The target was a polyprenyl synthetase family protein from Streptococcus.

Target sequence: SDEVINHLRQAGQLVGLAFQVRDDILDVTATFEEIGKTPQKDILAEKSTYPALMGLEASKVFLADSLNQAINELDQVAKQVPFSTEKIKEIIESLR

Starting binder: DDDRRARRRRQKEIFDEFIDVLEDAVKKIAKSDDGDGDDDDVEEIPEVIAEMKDEFVDAFDDDDDDD

Predicted complex (target, then binder):
């Protein structure tokens, strides 16, 4: 039971982190297309976004890894309790 | 700027759906499944979900209306 709660907490944290990283990636990408160059440094520095901290490509890898870990945590829950993961995994896959 | 807000609203909707599905599954687990529904665990899971929602709002710029 404590294990289930911990897995749910980890999955939620990983998904929340993935949303944040994904939004940062999309924000940088959309701005880059609009300007045709790297976004303004003051915008990036002000937010301490993931592309600003680790680079755009590394952020994409980090996003994929976070989503995979979240799926693993949810699978651990499903092994211990009757928990349907199909819909949640579909939602997670939409973030890829 | 409008595109960014639309994107964030859509992501918030997706996150809310993720939470709703998770919450619904947890409620089904708590109501009927084990035959030993620990009452403390049942109450603790909704609190974990509320923490996830708060972290999501805090992690985004809260251009949101309210908490």
């Amino acid at each position: 039971s404590d294990e289930v709660i911990n897995h749910l907490r980890q999955a939620g944290q990983l998904v929340g982190l993935a949303f944040q990283v994904r939004d940062d990636i999309l924000d940088v990408t959309a701005t880059f297309e609009e300007i045709g160059k790297t976004p303004q440094k003051d915008i990036l520095a002000e937010k301490s976004t993931y592309p600003a901290l680790m680079g755009l490509e590394a952020s994409k890898v980090f996003l994929a890894d976070s989503l995979n870990q979240a799926i693993n945590e949810l699978d651990q829950v499903a092994k211990q309790v009757p928990f349907s993961t199909e819909k949640i995994k579909e939602i997670i896959e939409s973030l890829r | 700027d409008d595109d960014r807000r639309a994107r964030r609203r859509r992501q918030k909707e997706i996150f809310d759906e993720f939470i709703d599905v998770l919450e619904d599954a947890v409620k089904k687990i708590a109501k009927s499944d084990d035959g030993d529904g620990d009452d403390d665990d049942v109450e603790e899971i909704p609190e974990v979900i509320a923490e996830m929602k708060d972290e999501f709002v805090d992690a985004f710029d809260d251009d949101d209306d309210d908490d």

Every structure and every statement about binding here came from computational prediction, and none from measurement.

## Round 1: position 41

The first swap was binder Asp41 to Ile. The aspartate had hydrogen-bonded to target Ser1, leaned on Ile5 and sat near the like charge of Asp2. The predicted consequence for complex formation was no real difference, so the starting design remained the incumbent, the best so far. Ile41 kept only the Ile5 contact. Losing a repulsion may have offset losing a hydrogen bond.

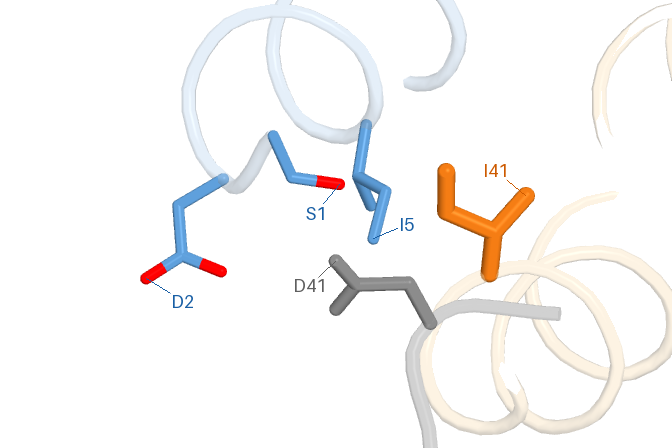
Asp41 to Ile near target Ser1, Asp2 and Ile5, with the old side chain gray, the new one orange and target residues blue. In every panel, a dashed line is a polar contact in that particular model; some don't hold up in repeat predictions, and the text doesn't count them.

## Round 2: positions 7, 17 and 61

The swaps were Arg7 to Glu, Glu17 to Phe and Asp61 to Glu. Arg7 had formed salt bridges with target Asp23 and Asp27, Glu17 had paired with target Lys87, and Asp61 had no stable contact. The binder bearing them was predicted to underperform the incumbent badly and was dropped. No reliable complex emerged. Facing aspartates with a glutamate was a plausible cause, though it was not tested alone.

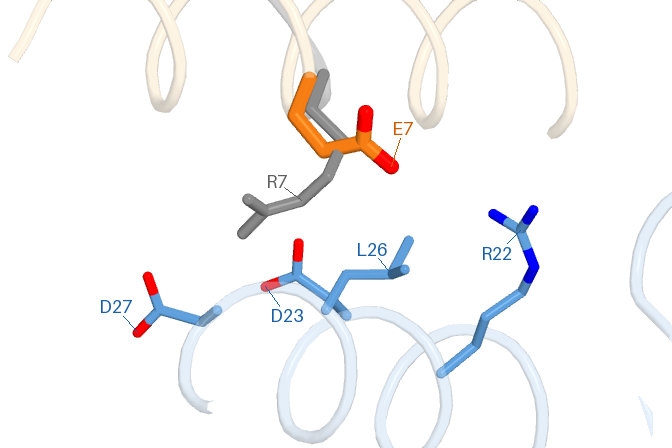
Arg7 to Glu, overlaid on the incumbent's pose, with target Arg22, Asp23, Leu26 and Asp27.

## Round 3: positions 14, 22 and 52

This round changed Ile14 to Val, Leu22 to Gly and Met52 to Phe. On the target, Ile14 had touched Phe19, Leu22 had touched Leu8 and Ile88, and Met52 had covered Gly12. Predicted binding suffered severely, and the incumbent stayed. The binder could not be placed with confidence. Glycine removes a hydrophobic side chain and destabilizes helices, which made it a suspect, but the other swaps could have contributed.

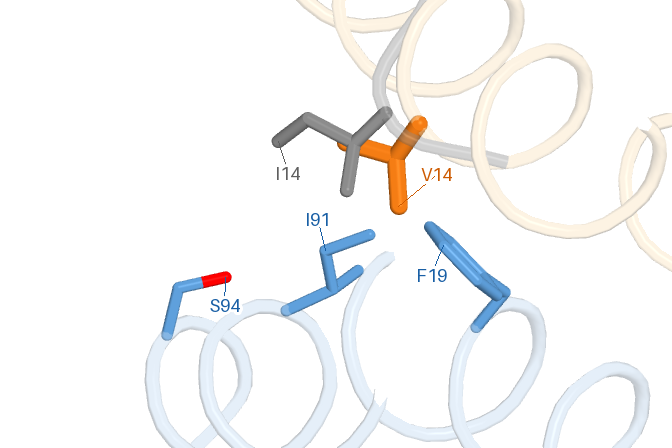
Ile14 to Val, superimposed on the incumbent's pose, with target Phe19, Ile91 and Ser94.

## Round 4: position 21

Binder Val21, which rested against target Lys87 and Ile88, became Leu. The modelled effect on complex formation was negligible, and the swap was not kept. Leucine reached the same residues, suggesting that either aliphatic side chain covered this patch adequately.

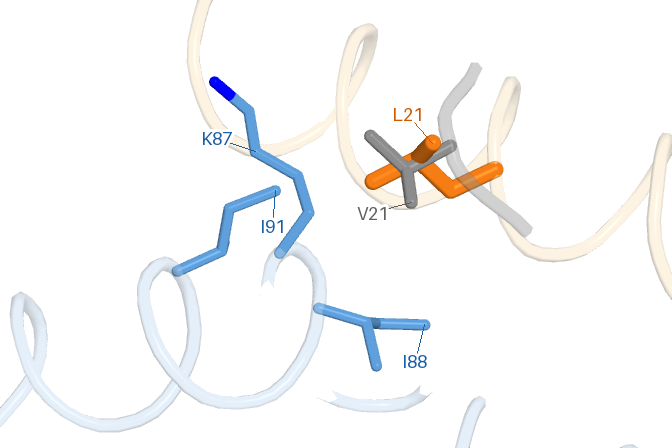
Val21 to Leu beside target Lys87, Ile88 and Ile91.

## Round 5: positions 25, 29 and 59

The swaps were Ala25 to Asn, Ile29 to Met and Ala59 to Asn. The old residues had touched target Phe83, Val81 and Gln20, respectively. This binder outperformed the incumbent in prediction and replaced it.

Asn25 kept Phe83 and added a hydrogen bond to the backbone of target Ser84. Met29 spanned target Val81 and Phe83, while Asn59 had no lasting contact. A closer fit to this target loop probably helped, since loops often leave backbone groups free for an amide to bind, but the credit belonged to the set.

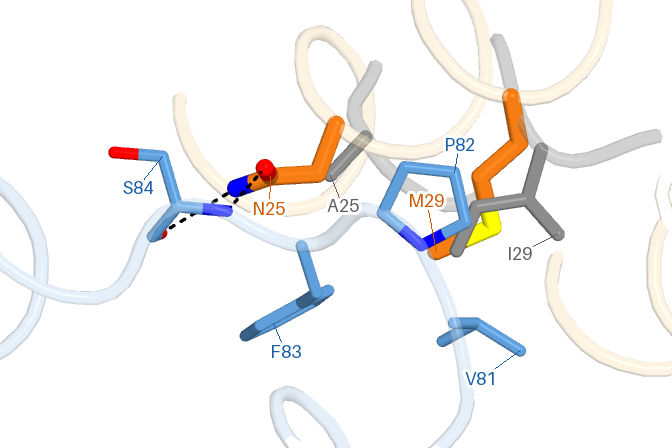
Ile29 to Met and Ala25 to Asn along target Val81, Pro82, Phe83 and Ser84.

## Round 6: position 29

Binder Met29, lying across target Val81 and Phe83, was changed to Leu. Computed binding was essentially unaffected, so methionine stayed. Leucine touched target Pro82 and Phe83 instead, apparently trading one hydrophobic contact for a comparable one.

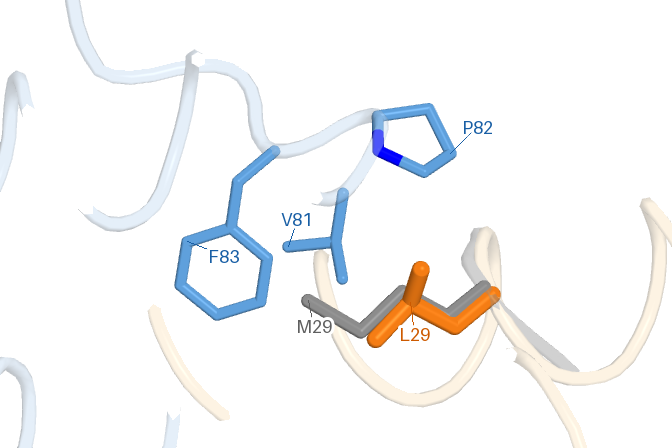
Met29 to Leu next to target Val81, Pro82 and Phe83.

## Round 7: positions 21, 28, 41 and 45

This round combined Val21 to Leu, Lys28 to Leu, Asp41 to Leu and Ile45 to Ala. On the target, Val21 had touched Lys87, Ile88 and Ile91, Lys28 had grazed Ser84, Asp41 had hydrogen-bonded to the Ser1 backbone, and Ile45 had rested on Ile5 and Leu8. The predicted consequence was a gain, and all four swaps entered the incumbent.

Leu28 met target Pro82 and Phe83, and Leu41 met Val4, Ile5 and Val81. Leu21 kept Lys87 and Ile88, while Ala45 only brushed its old partners. Replacing charges with leucines beside nonpolar target surface was the likeliest benefit. Still, isoleucine at 41 had not helped earlier, so side-chain shape or the accompanying swaps may have mattered.

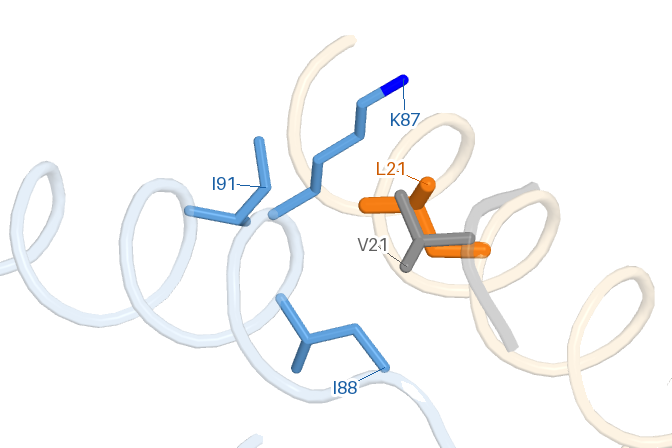
Val21 to Leu with target Lys87, Ile88 and Ile91.

## Round 8: positions 28, 44 and 51

The swaps were Leu28 to His, Glu44 to Leu and Glu51 to Tyr. Leu28 had covered target Pro82 and Phe83, Glu44 had touched target Ile5 near Asp2, and Glu51 had formed a salt bridge with target Arg9. The variant was predicted to fall far below the incumbent and was discarded. Its placement was too uncertain to read contacts from. Giving up both a hydrophobic contact and an ion pair may have been responsible.

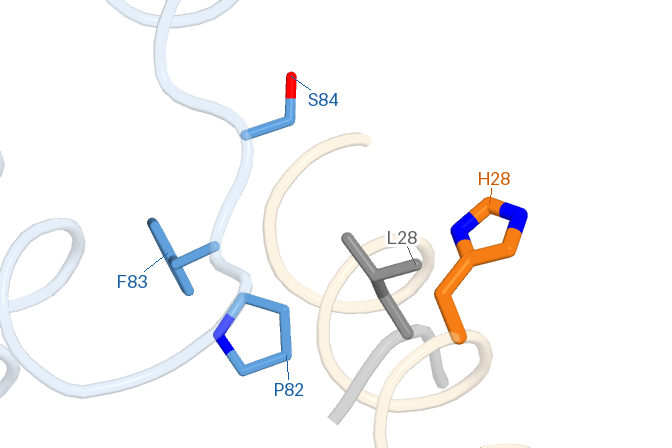
Leu28 to His near target Pro82, Phe83 and Ser84.

## Round 9: position 25

Binder Asn25, which touched target Phe83 and hydrogen-bonded to the Ser84 backbone, became Thr. Predicted binding suffered, and asparagine was retained. Threonine kept Phe83 but lost Ser84, and the binder's Leu28 and Leu41 slipped off target Pro82 and Val81. The shorter, branched side chain presumably could not reach the backbone, which supported a real role for the asparagine's hydrogen bond.

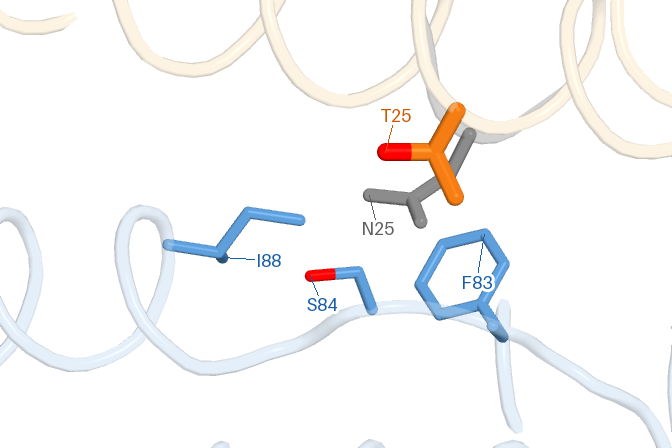
Asn25 to Thr with target Phe83, Ser84 and Ile88.

## Round 10: positions 37 and 44

The swaps were Gly37 to Val, in the loop between the binder's helices, and Glu44 to Arg. Gly37 had no consistent partner, while Glu44 lay on target Ile5, close to the like-charged Asp2. The computed consequence was a gain, and this pair was carried forward.

Val37 reached target Val81 and Pro82. Arg44 kept Ile5 and formed a salt bridge with Asp2, although it also lay near target Arg9. Either the added hydrophobic contact or the charge reversal could have explained the gain.

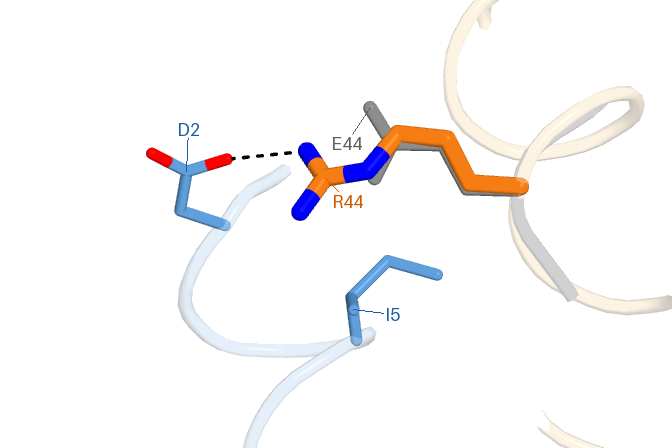
Glu44 to Arg beside target Asp2 and Ile5.

## Round 11: position 11

Binder Gln11, which touched target Phe19 and hydrogen-bonded to Arg22, became Ser. The binder bearing this swap outperformed the incumbent in prediction and took its place. Serine kept Phe19 without the hydrogen bond, and binder Arg4 settled against target Asp27. A smaller residue may have let the helix seat better, but the contacts did not clearly explain the gain.

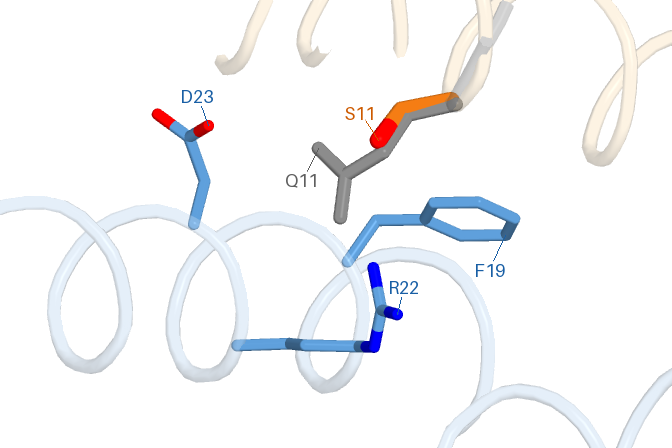
Gln11 to Ser with target Phe19, Arg22 and Asp23.

## Round 12: positions 8, 44, 59 and 60

The swaps were Arg8 to His, Arg44 to Trp, Asn59 to Asp and Phe60 to Met. The arginines had paired with target Asp23 and Asp2, respectively. Asn59 had skimmed target Gln20, and Phe60 had covered Phe19, Gln20 and Asp23. Modelled binding suffered greatly, and none of the swaps was kept.

His8 hydrogen-bonded to target Asp27, Trp44 held only Ile5, Asp59 still skimmed Gln20, and Met60 made no stable contact. Both ion pairs disappeared, as did that between binder Arg7 and target Asp23. These losses and the missing aromatic ring probably added up.

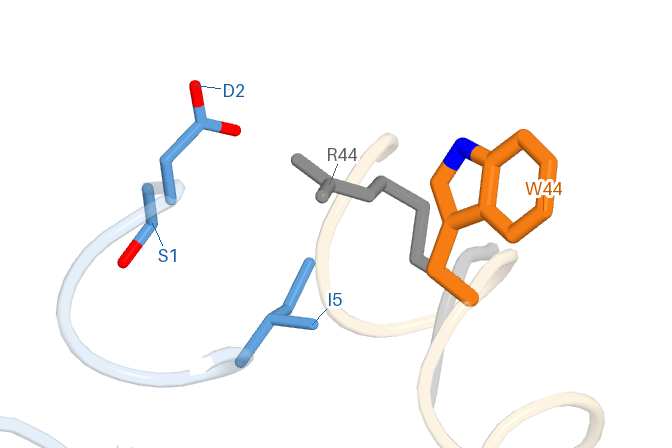
Arg44 to Trp near target Ser1, Asp2 and Ile5.

## Round 13: positions 36, 52 and 56

This round changed Asp36 to Asn, Met52 to Ile and Phe56 to Leu. On the target, Asp36 had grazed Gln80 and Val81, Met52 had touched Leu8 and Gly12, and Phe56 had met Phe19. The predicted consequence was a loss, leaving the incumbent in place.

Asn36 hydrogen-bonded to the target's Gln80 backbone, but Ile52 lost Leu8, and Leu56 touched Gly16 instead of Phe19. Poorer hydrophobic packing seemed to outweigh the new bond.

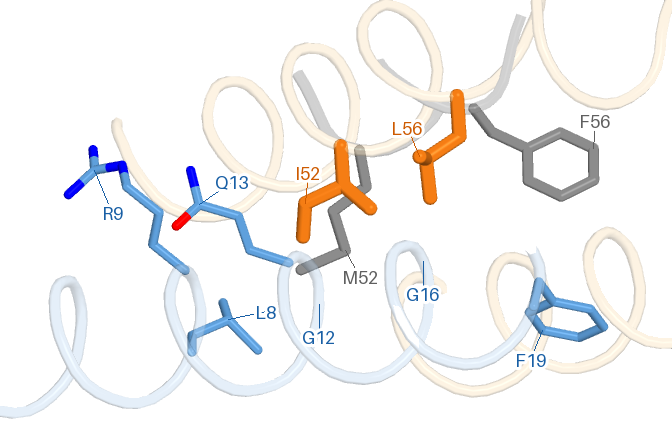
Met52 to Ile and Phe56 to Leu with target Leu8, Arg9, Gly12, Gln13, Gly16 and Phe19.

## Round 14: position 45

Binder Ala45, only lightly in contact with target Ile5 and Leu8, became Val. The variant was predicted to perform like the incumbent, so alanine stayed. Valine rested against Leu8, but extra bulk here apparently added little.

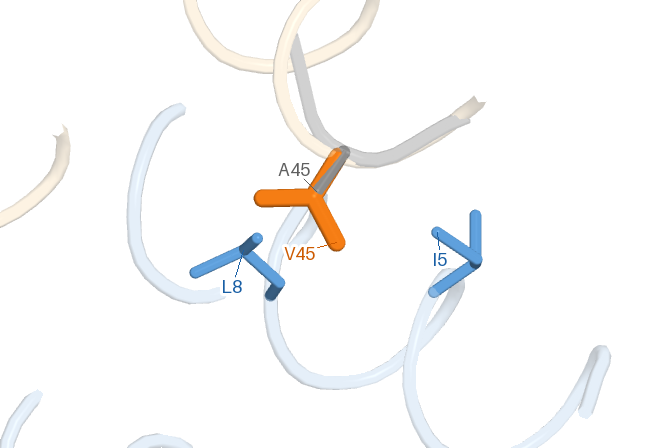
Ala45 to Val beside target Ile5 and Leu8.

## Round 15: positions 7, 18, 21 and 56

The swaps were Arg7 to Lys, Phe18 to Tyr, Leu21 to Tyr and Phe56 to Gln. Arg7 had bridged target Asp23 and Asp27. Phe18 had touched target Val15 and Ile88, Leu21 had touched Lys87 and Ile88, and Phe56 had touched Phe19. Predicted binding suffered heavily, and the set was rejected. No trustworthy arrangement of the complex was found. Polar groups are costly to bury on hydrophobic surface, which may have contributed, though no single swap could be blamed.

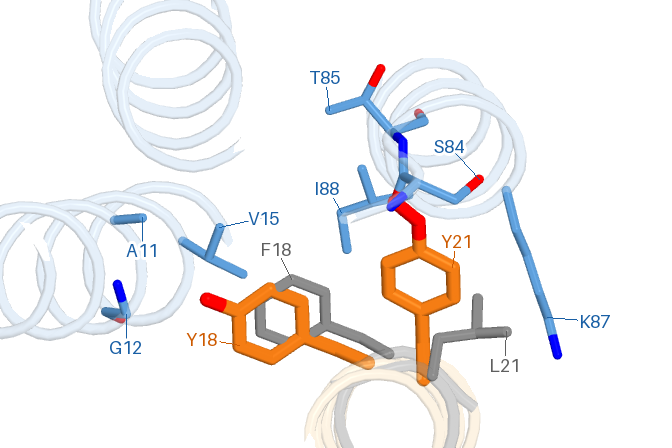
Leu21 to Tyr and Phe18 to Tyr with target Ala11, Gly12, Val15, Ser84, Thr85, Lys87 and Ile88.

## Round 16: positions 8 and 28

The swaps were Arg8 to Lys and Leu28 to Phe. Arg8 had formed a salt bridge with target Asp23, and Leu28 had touched target Pro82. The modelled consequence was a loss, and the incumbent stood. Both new residues kept those contacts, so they offered little explanation, although binder Arg4 now lay near the like charge of target Lys47.

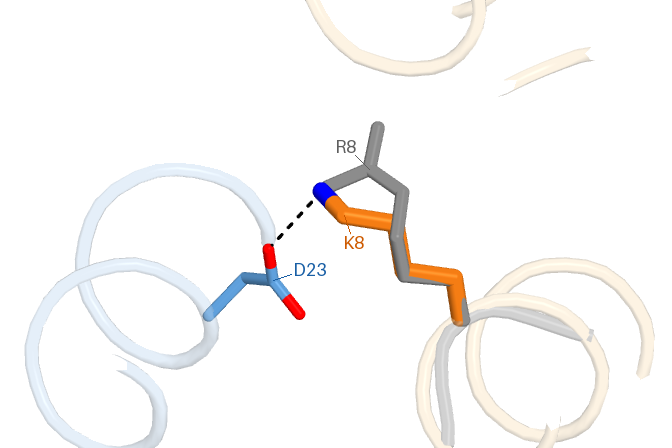
Arg8 to Lys beside target Asp23.

## Round 17: positions 4 and 14

The swaps were Arg4 to Leu and Ile14 to Lys. Arg4 had paired with target Asp27, and Ile14 had rested on target Phe19. This binder was predicted to underperform the incumbent and was not adopted.

Leu4 only brushed Asp27. Lys14 kept Phe19 and hydrogen-bonded to target Ser94, but sat near the positive Arg22. Binder Arg8 shifted to target Asp27, and neither it nor Arg7 still paired with Asp23. Disrupted charge pairing was the likely cost.

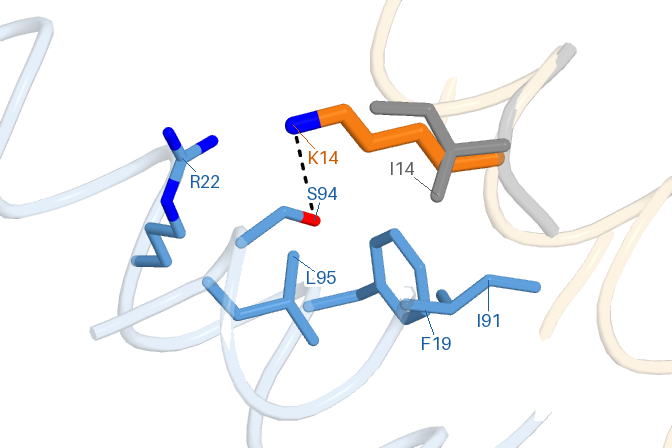
Ile14 to Lys among target Phe19, Arg22, Ile91, Ser94 and Leu95.

## What the target wanted

The best design was the incumbent from round 11, carrying the swaps of rounds 5, 7, 10 and 11. It was predicted to bind far better than the start, with a confidently modelled interface.

Final binder: DDDRRARRRRSKEIFDEFIDLLEDNVKLMAKSDDGDVDDDLVERAPEVIAEMKDEFVDNFDDDDDDD

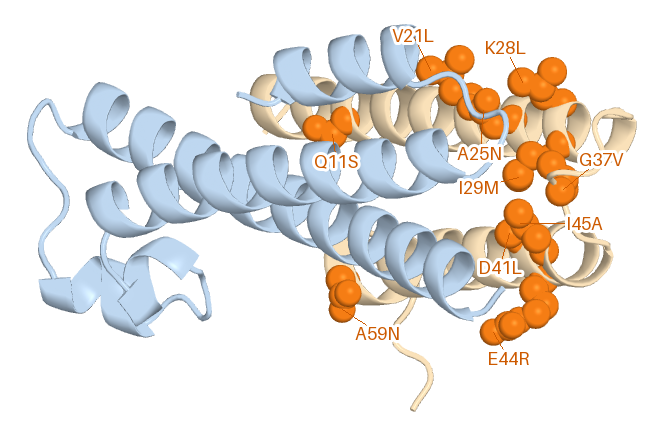
The final complex, with the target pale blue, the binder pale orange and side chains that differ from the start as orange spheres.

The predictions favored arginines at binder positions 4, 7 and 8, facing target Asp23 and Asp27, with Arg44 opposite target Asp2 and Glu51 opposite target Arg9. Between these charged regions they favored hydrophobic cover: binder Ile14, Phe15, Phe56 and Phe60 around target Phe19, Phe18 and Leu21 against target Ile88, and Leu41, Val48 and Met52 along the target helix from Val4 to Gly12. The target loop from Val81 to Ser84 suited aliphatic side chains at binder positions 22, 28, 29 and 37, with Asn25 bonding to its backbone.

Single swaps gave the clearest evidence: the predictions preferred Asn to Thr at 25 and Ser to Gln at 11, and tolerated modest aliphatic changes at 21, 29 and 45. Combined swaps suggested, less certainly, avoiding the loss of the arginines, like charges across the interface, and smaller or more polar replacements in the hydrophobic center.